Student: The target is a HEPN domain-containing protein, with this sequence: MRHSRAEAERWLGQAENDLASAGVLAREGFAAQACFTCQQAAEKALKALHYWGGARFVLGHSLVELLGPLLPQYPQLARLQEAAQRLDQYYIPTRYPNGLPGGAPFQVYTKTQAAEAVASAQDFVALVRAAVGPR

The starting minibinder is: VVKARDVFRKILKSGSARDFFDQQNRLVDELLDVIINPDASAAEKRAARRELRIAKRLYEKYGRRFLR

Modelled complex:
Amino acid sequence: MRHSRAEAERWLGQAENDLASAGVLAREGFAAQACFTCQQAAEKALKALHYWGGARFVLGHSLVELLGPLLPQYPQLARLQEAAQRLDQYYIPTRYPNGLPGGAPFQVYTKTQAAEAVASAQDFVALVRAAVGPR
Amino acid sequence: VVKARDVFRKILKSGSARDFFDQQNRLVDELLDVIINPDASAAEKRAARRELRIAKRLYEKYGRRFLR
């Protein structure tokens, strides 16, 4: 509990920082980077919640896989399952063209996708912050 | 504040696609660190936002060289 609470806050603080960055990226038209950063923010938020619950180490990058084990204790996460599926599509680095069937990242990802990703990442971070409490 | 034109000038000399995306991503991250830093002055944040917009234009202009 003692070190796990500090570890949870470390991960959640990083998630909040990523969310702030994603907001700037989306507003300035870096849609691909914004979407990736939103996935990272949500991932770190869910990892923070795992550590808050006493996990000794947390592995993986899938929001769906991280979210599932948390549902028994945090049923309010159920409303984020579709957002987790959408954001997981952005985990592969969208900042490079080699992950695309064609085109550069700035030609493929849209401002609408980025805005939706930011809203979803905010939901994850806010939900976890509410569960963990203020810093 | 790092200058986007200076970064892209160096990247384009190398001609490497990997260097282009790596250094462009690093530039954006460095500018974001200033923009989201609550301790940065308004002038510093404005300069970083200005450089970020320059970086976006240069990225879109030159990123096409690495497309099929």

Tutor: Nothing here is measured: every structure and every effect on binding is a model's prediction.

Student: The first step edits the binder's Ile35 to Asp in helix 2, and Lys56 to Tyr and Tyr59 to Phe in helix 3. What happens?

Tutor: The predicted effect is negative. Neither the start nor this variant is placed reliably on the target, so contacts cannot explain the difference. The start remains our reference, the design to beat.

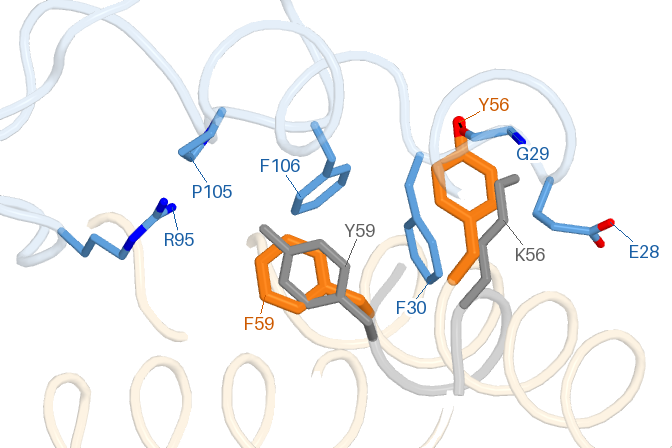
Binder edits Lys56 to Tyr and Tyr59 to Phe near target Glu28, Phe30 and Phe106, with old side chains gray, new ones orange and target residues blue. Dashes in these pictures mark polar contacts in a single prediction; the text goes by what most predictions agree on, which may be fewer bonds.

Student: What about Asn25 to Tyr and Ile36 to Val in helix 2, with Leu67 to Ala in helix 3?

Tutor: Their predicted effect is positive, and this becomes the reference. A definite binding arrangement appears: Tyr25 lies against the target's Gln33 and Arg95, Val36 against its Ala20, and Ala67 against its Pro97, Gly103 and Ala104. An aromatic ring may add useful surface while smaller side chains allow a closer approach, but the credit cannot be divided.

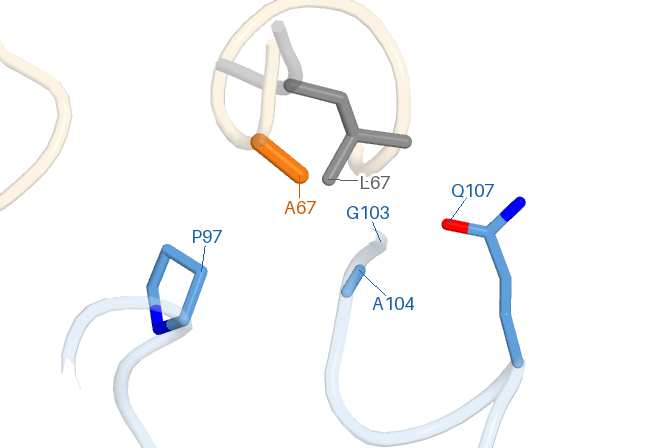
Leu67 to Ala, beside target Pro97, Gly103 and Ala104.

Student: Next, Lys56 to Tyr and Arg64 to Lys, both in helix 3?

Tutor: The predicted effect is negative, and the placement turns uncertain. In the reference, Lys56 runs along the target's Glu28, Gly29 and Phe30, while Arg64 only grazes its Phe106 and Gln107. A flexible, positively charged chain may suit that acidic spot better than a rigid ring, though either edit could be responsible.

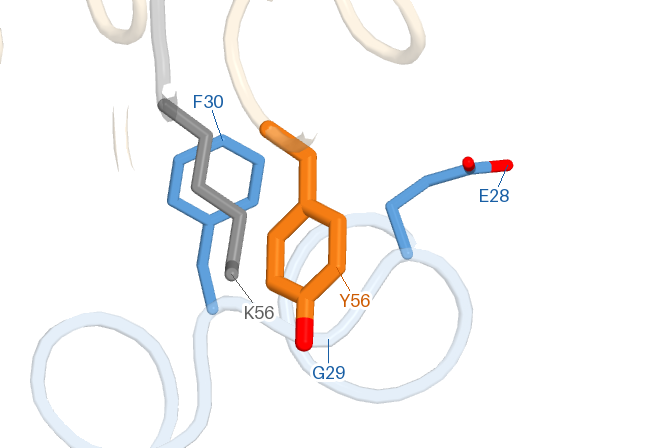
Lys56 to Tyr, beside target Glu28, Gly29 and Phe30.

Student: And Leu32 to Pro, Lys56 to Ile and Glu60 to Lys?

Tutor: Strongly negative in the prediction, with no dependable docking. Leu32 in helix 2 rests on the target's Ser21, Val24 and Leu25, and proline there could disrupt the helix. The variant also removes Lys56 and reverses the charge at binder position 60, next to target Phe106, so there are several suspects.

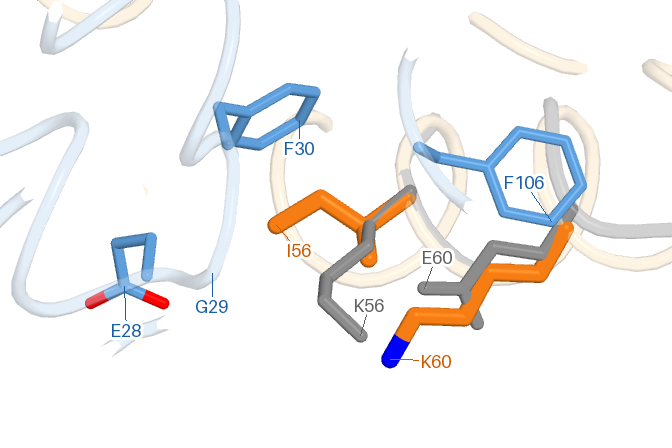
Lys56 to Ile and Glu60 to Lys, overlaid on the earlier design's pose near target Glu28, Phe30 and Phe106.

Student: How do Val36 to Tyr and Glu60 to Ile fare?

Tutor: They have a large negative predicted effect, and the model cannot settle on a placement. Val36 sits against Ala20 on a target helix, where tyrosine may be too bulky, but the edit beside target Phe106 could contribute too.

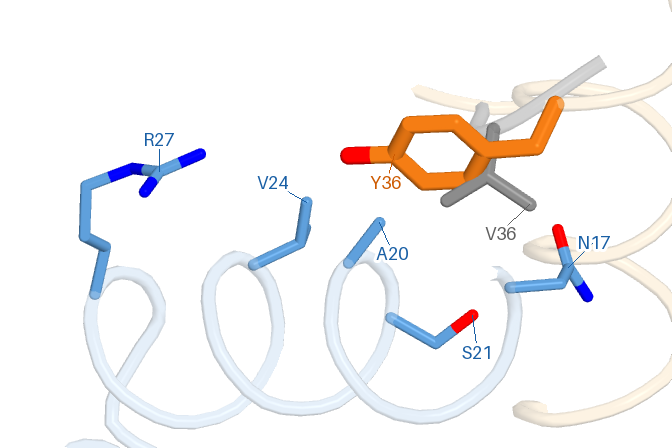
Val36 to Tyr, near target Asn17, Ala20, Ser21 and Val24.

Student: What does Leu32 to Ala do alone?

Tutor: Its predicted effect is strongly positive, making this the new reference. Of the target's Ser21, Val24 and Leu25, alanine keeps only Leu25. Yet binder Tyr25 gains a backbone hydrogen bond with target Gln33 and contact with target Phe36, and binder Val28 reaches target Leu25. Binder Asp29 loses its hydrogen bond to Gln33. Probably the smaller side chain lets helix 2 seat better as a whole.

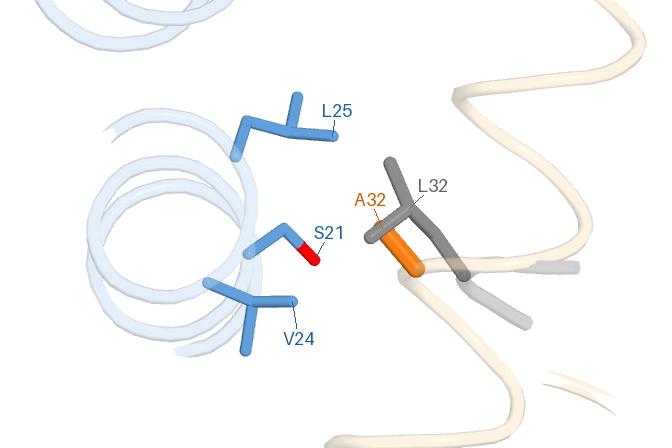
Leu32 to Ala, facing target Ser21, Val24 and Leu25.

Student: Then Val36 to Ile with Glu60 to Ile?

Tutor: The predicted effect is negative. Ile36 touches the target's Ser21 as well as Ala20, and Ile60 still meets its Phe106. Binder Asp29 regains its hydrogen bond to target Gln33, but binder Tyr25 loses target Phe36. That partly undoes the last rearrangement, perhaps because extra bulk shifts the helix, although neither edit is isolated.

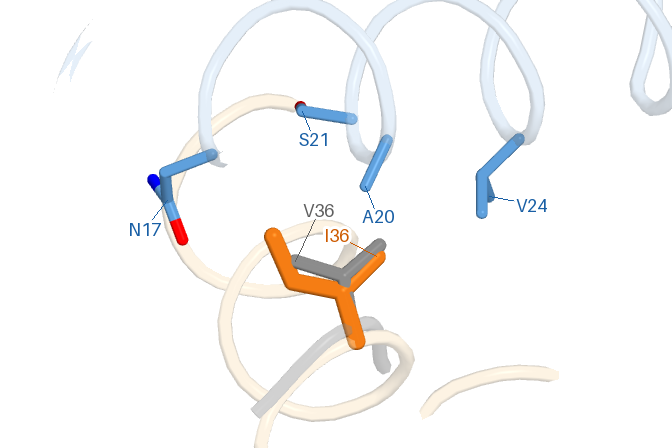
Val36 to Ile, facing target Ala20 and Ser21.

Student: What follows from Asp29 to Gln, Ala32 to Glu and Leu52 to Asn?

Tutor: A sharply negative predicted effect, with the binder's position in doubt. Asp29 only brushes target Gln33, but Ala32 meets target Leu25, and Leu52 in helix 3 covers target Glu28 and Phe30. Polar replacements at those largely hydrophobic contacts are the likelier cause.

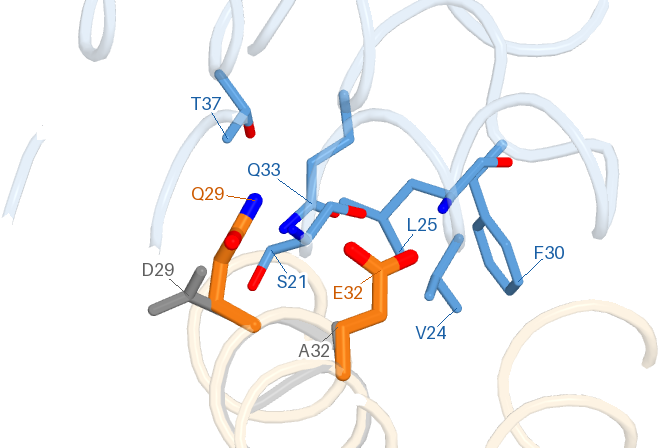
Ala32 to Glu and Asp29 to Gln, overlaid on the earlier design's pose near target Leu25 and Gln33.

Student: Suppose the only edit is Tyr25 to Leu.

Tutor: The predicted effect is strongly negative. Leucine still reaches the target's Gln33 and Arg95, but the backbone hydrogen bond with Gln33 and the contact with its Phe36 disappear. Hydrophobicity alone seems insufficient; the long, flat ring probably spans this patch and positions the backbone.

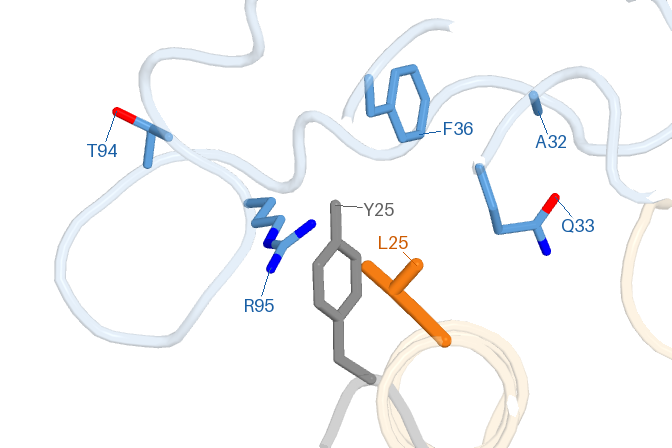
Tyr25 to Leu, near target Gln33, Phe36 and Arg95.

Student: And Val28 to Glu, in helix 2?

Tutor: Here the prediction is very negative, and no trustworthy placement remains. Valine nestles among the target's Leu25, Phe30 and Gln33. Glutamate would presumably bury a charge in this mostly nonpolar site, giving up water without finding a positive partner.

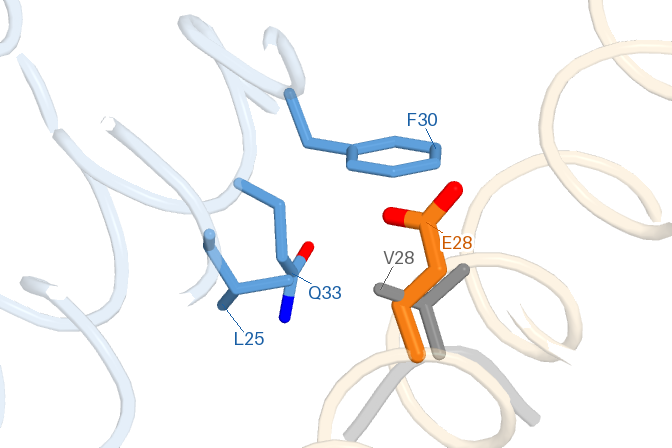
Val28 to Glu, among target Leu25, Phe30 and Gln33.

Student: What if Tyr25 to Leu comes with Leu58 to Tyr and Glu60 to Asp?

Tutor: The predicted effect is negative. The binder's new leucine retains only target Gln33, the shorter Asp60 no longer reaches target Phe106, and position 58 makes no lasting contact either way. Binder Phe21 and Asp22 also let go of target Tyr96. The contacts don't explain why this setback is milder than with Tyr25 to Leu alone.

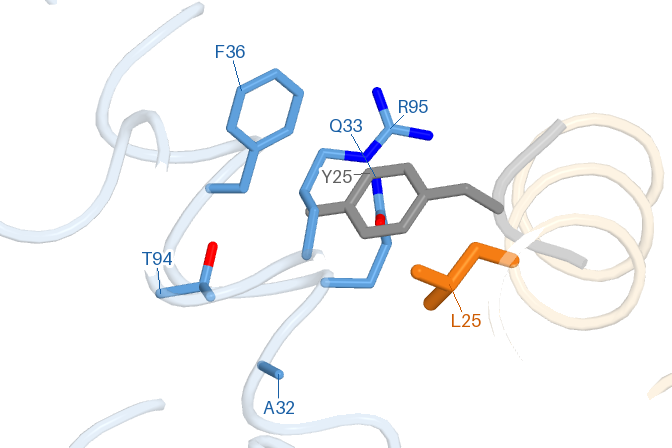
Tyr25 to Leu, beside target Gln33, Phe36 and Arg95.

Student: How about Asp22 to Thr, Tyr25 to Ala and Leu52 to Phe?

Tutor: Their predicted effect is heavily negative, leaving the docking unresolved. The edits remove Asp22, which hydrogen bonds to target Tyr96, strip away the Tyr25 ring, and add bulk against target Glu28 and Phe30. Given the leucine results, losing the ring may be enough, so this says little about phenylalanine at 52.

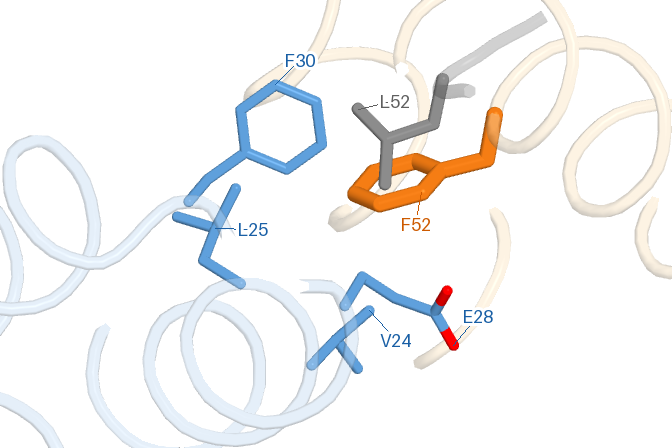
Leu52 to Phe, near target Glu28 and Phe30.

Student: And Phe21 to Asp, Leu52 to Lys and Ala67 to Val?

Tutor: The predicted effect is large and negative, with no convincing fit. Phe21 in helix 2 lies against the target's Tyr96, Pro97 and Pro105, rings that suit an aromatic partner. Charges replace both it and Leu52, while valine may crowd the target's Gly103 and Ala104. Any of these could hurt.

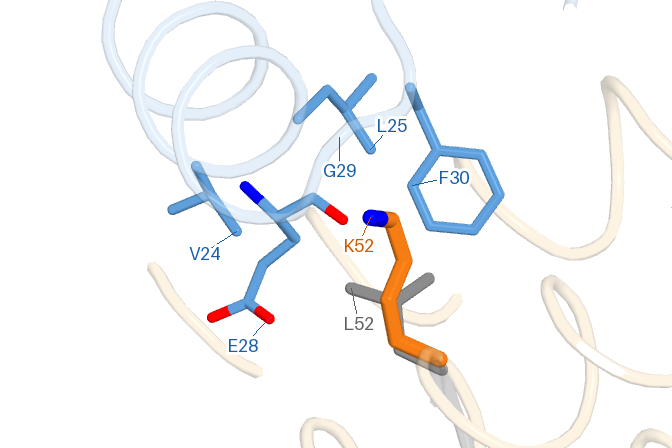
Leu52 to Lys, overlaid on the earlier design's pose near target Glu28 and Phe30.

Student: What about Arg18 to Met, in helix 2?

Tutor: The predicted effect is neutral, so the reference stays. Arginine skims target Tyr96 and methionine leans on it more fully, but extra contact at this apparently peripheral spot brings no clear gain.

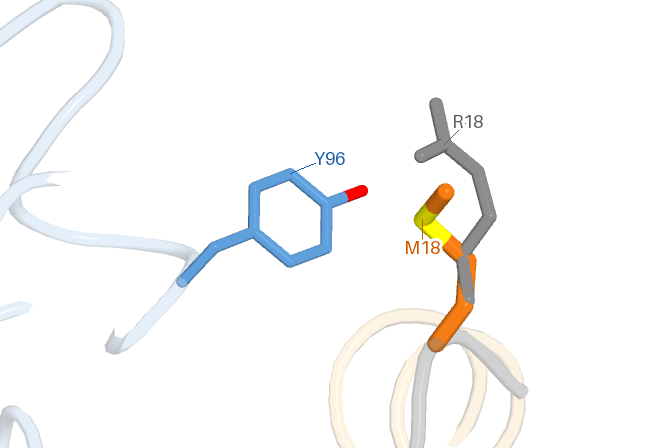
Arg18 to Met, beside target Tyr96.

Student: And Arg18 to Glu with Asp33 to Arg, both in helix 2?

Tutor: This pair has a positive predicted effect and becomes the reference. Binder position 33 trades a hydrogen bond with target Ser21 for a salt bridge with target Asp18, while Glu18 still only skims target Tyr96. Binder Asp22 loses its hold on Tyr96, and Val28 loses target Leu25. The new charge pairing plausibly outweighs those losses, though Glu18 may share the credit.

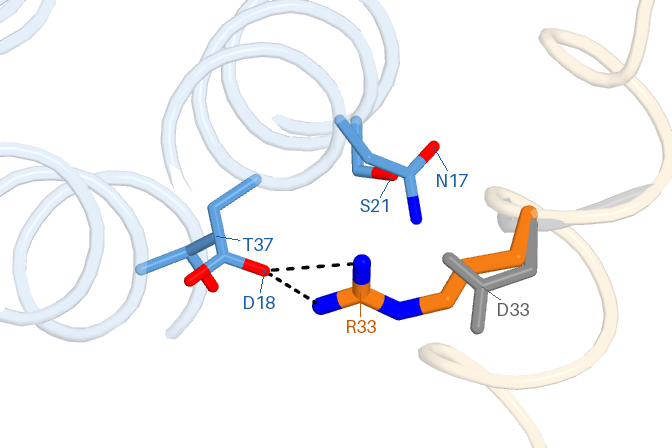
Asp33 to Arg, near target Asp18 and Ser21.

Student: Now Lys13 to Ala, Gln24 to Val and Arg64 to Pro?

Tutor: The predicted effect is about neutral, and they are not kept. Position 13, in helix 1, has no stable target contact, and Val24 in the binder just grazes target Gln33. Pro64 settles against target Phe106, and binder Val28 and Ala32 gain contacts on the facing target helix. However, binder Phe21 loses target Pro97, and Tyr25 loses target Arg95 and its backbone hydrogen bond. Gains and losses seem to cancel.

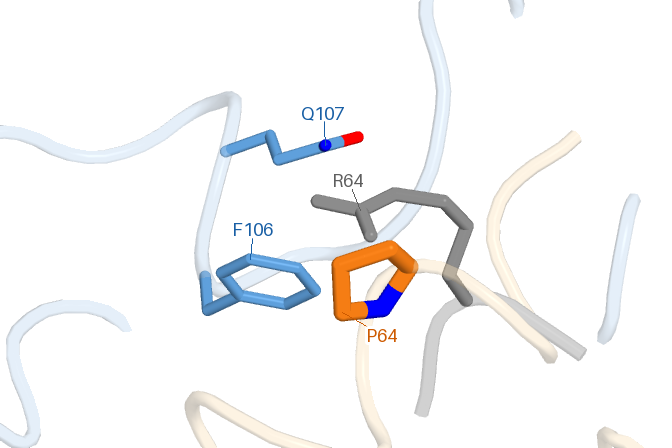
Arg64 to Pro, beside target Phe106 and Gln107.

Student: What does Arg64 to Pro do by itself?

Tutor: The prediction is essentially unchanged, as is the reference. Proline swaps a glancing touch on the target's Phe106 and Gln107 for firmer contact with Phe106. Its tendency to strain helices may offset that, or the position may matter little.

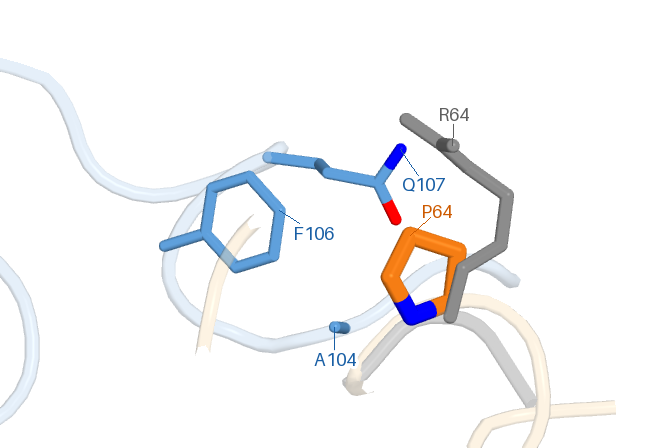
Arg64 to Pro, near target Ala104, Phe106 and Gln107.

Student: And Tyr25 to Leu on the current reference?

Tutor: The predicted effect is negative. Leucine keeps target Gln33 but loses the backbone hydrogen bond, along with target Phe36 and Arg95. Binder Val28 picks up target Leu25 and Ala32 picks up target Ser21, apparently too little to replace the ring.

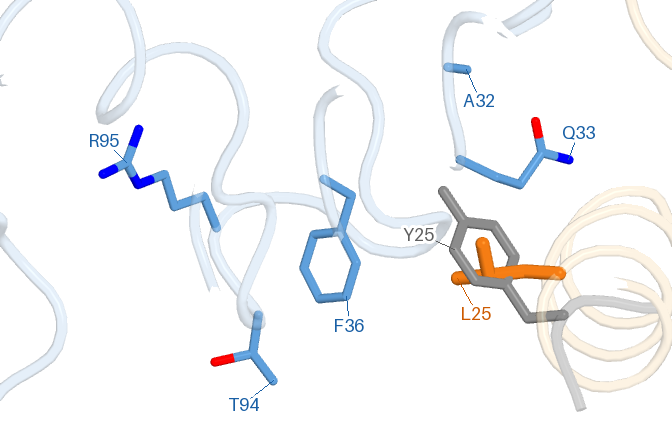
Tyr25 to Leu, facing target Gln33, Phe36 and Arg95.

Student: Which design comes out best overall?

Tutor: The one carrying Arg18 to Glu, Asn25 to Tyr, Leu32 to Ala, Asp33 to Arg, Ile36 to Val and Leu67 to Ala. Its predicted binding is far better than the start's, and its interface is modelled with confidence. Its sequence is: VVKARDVFRKILKSGSAEDFFDQQYRLVDELARVIVNPDASAAEKRAARRELRIAKRLYEKYGRRFAR

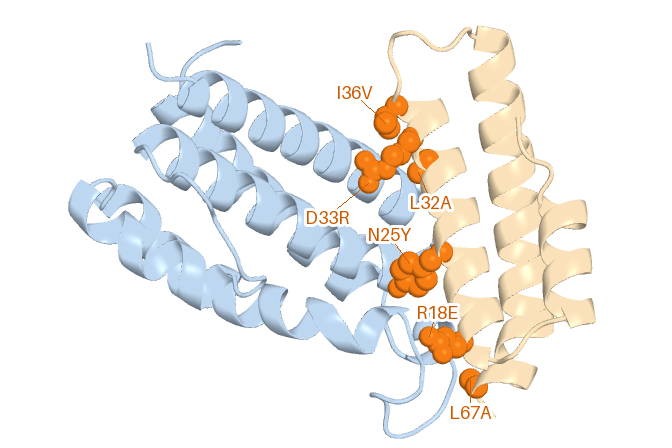
The whole final complex, with the target pale blue, the binder pale orange and side chains that differ from the start as orange spheres.

Student: So what does this target want from a binder?

Tutor: On binder helix 2, the predictions favor tyrosine at 25 across the target's Gln33, Phe36 and Arg95, a nonpolar valine at 28 against its Phe30, and a small alanine at 32 against its Leu25. Single edits support those choices.

The rest is less certain, resting on combined edits and modelled contacts. Binder Phe21 covers the target's Tyr96, Pro97 and Pro105, while Ile35 and Val36 meet its Val24 and Ala20. Binder Arg33 and Asp22 form salt bridges with target Asp18 and Arg95, respectively. On helix 3, Leu52 and Lys56 flank the target's Glu28 and Phe30, Tyr59 and Glu60 meet its Phe106, and a small Ala67 fits its loop around Gly103.

The predictions argue against losing the ring at binder position 25, adding charge at 28 or bulk at 32, and more tentatively against enlarging 36 or making 21 and 52 polar. Extra contact at 18 or 64 offers little.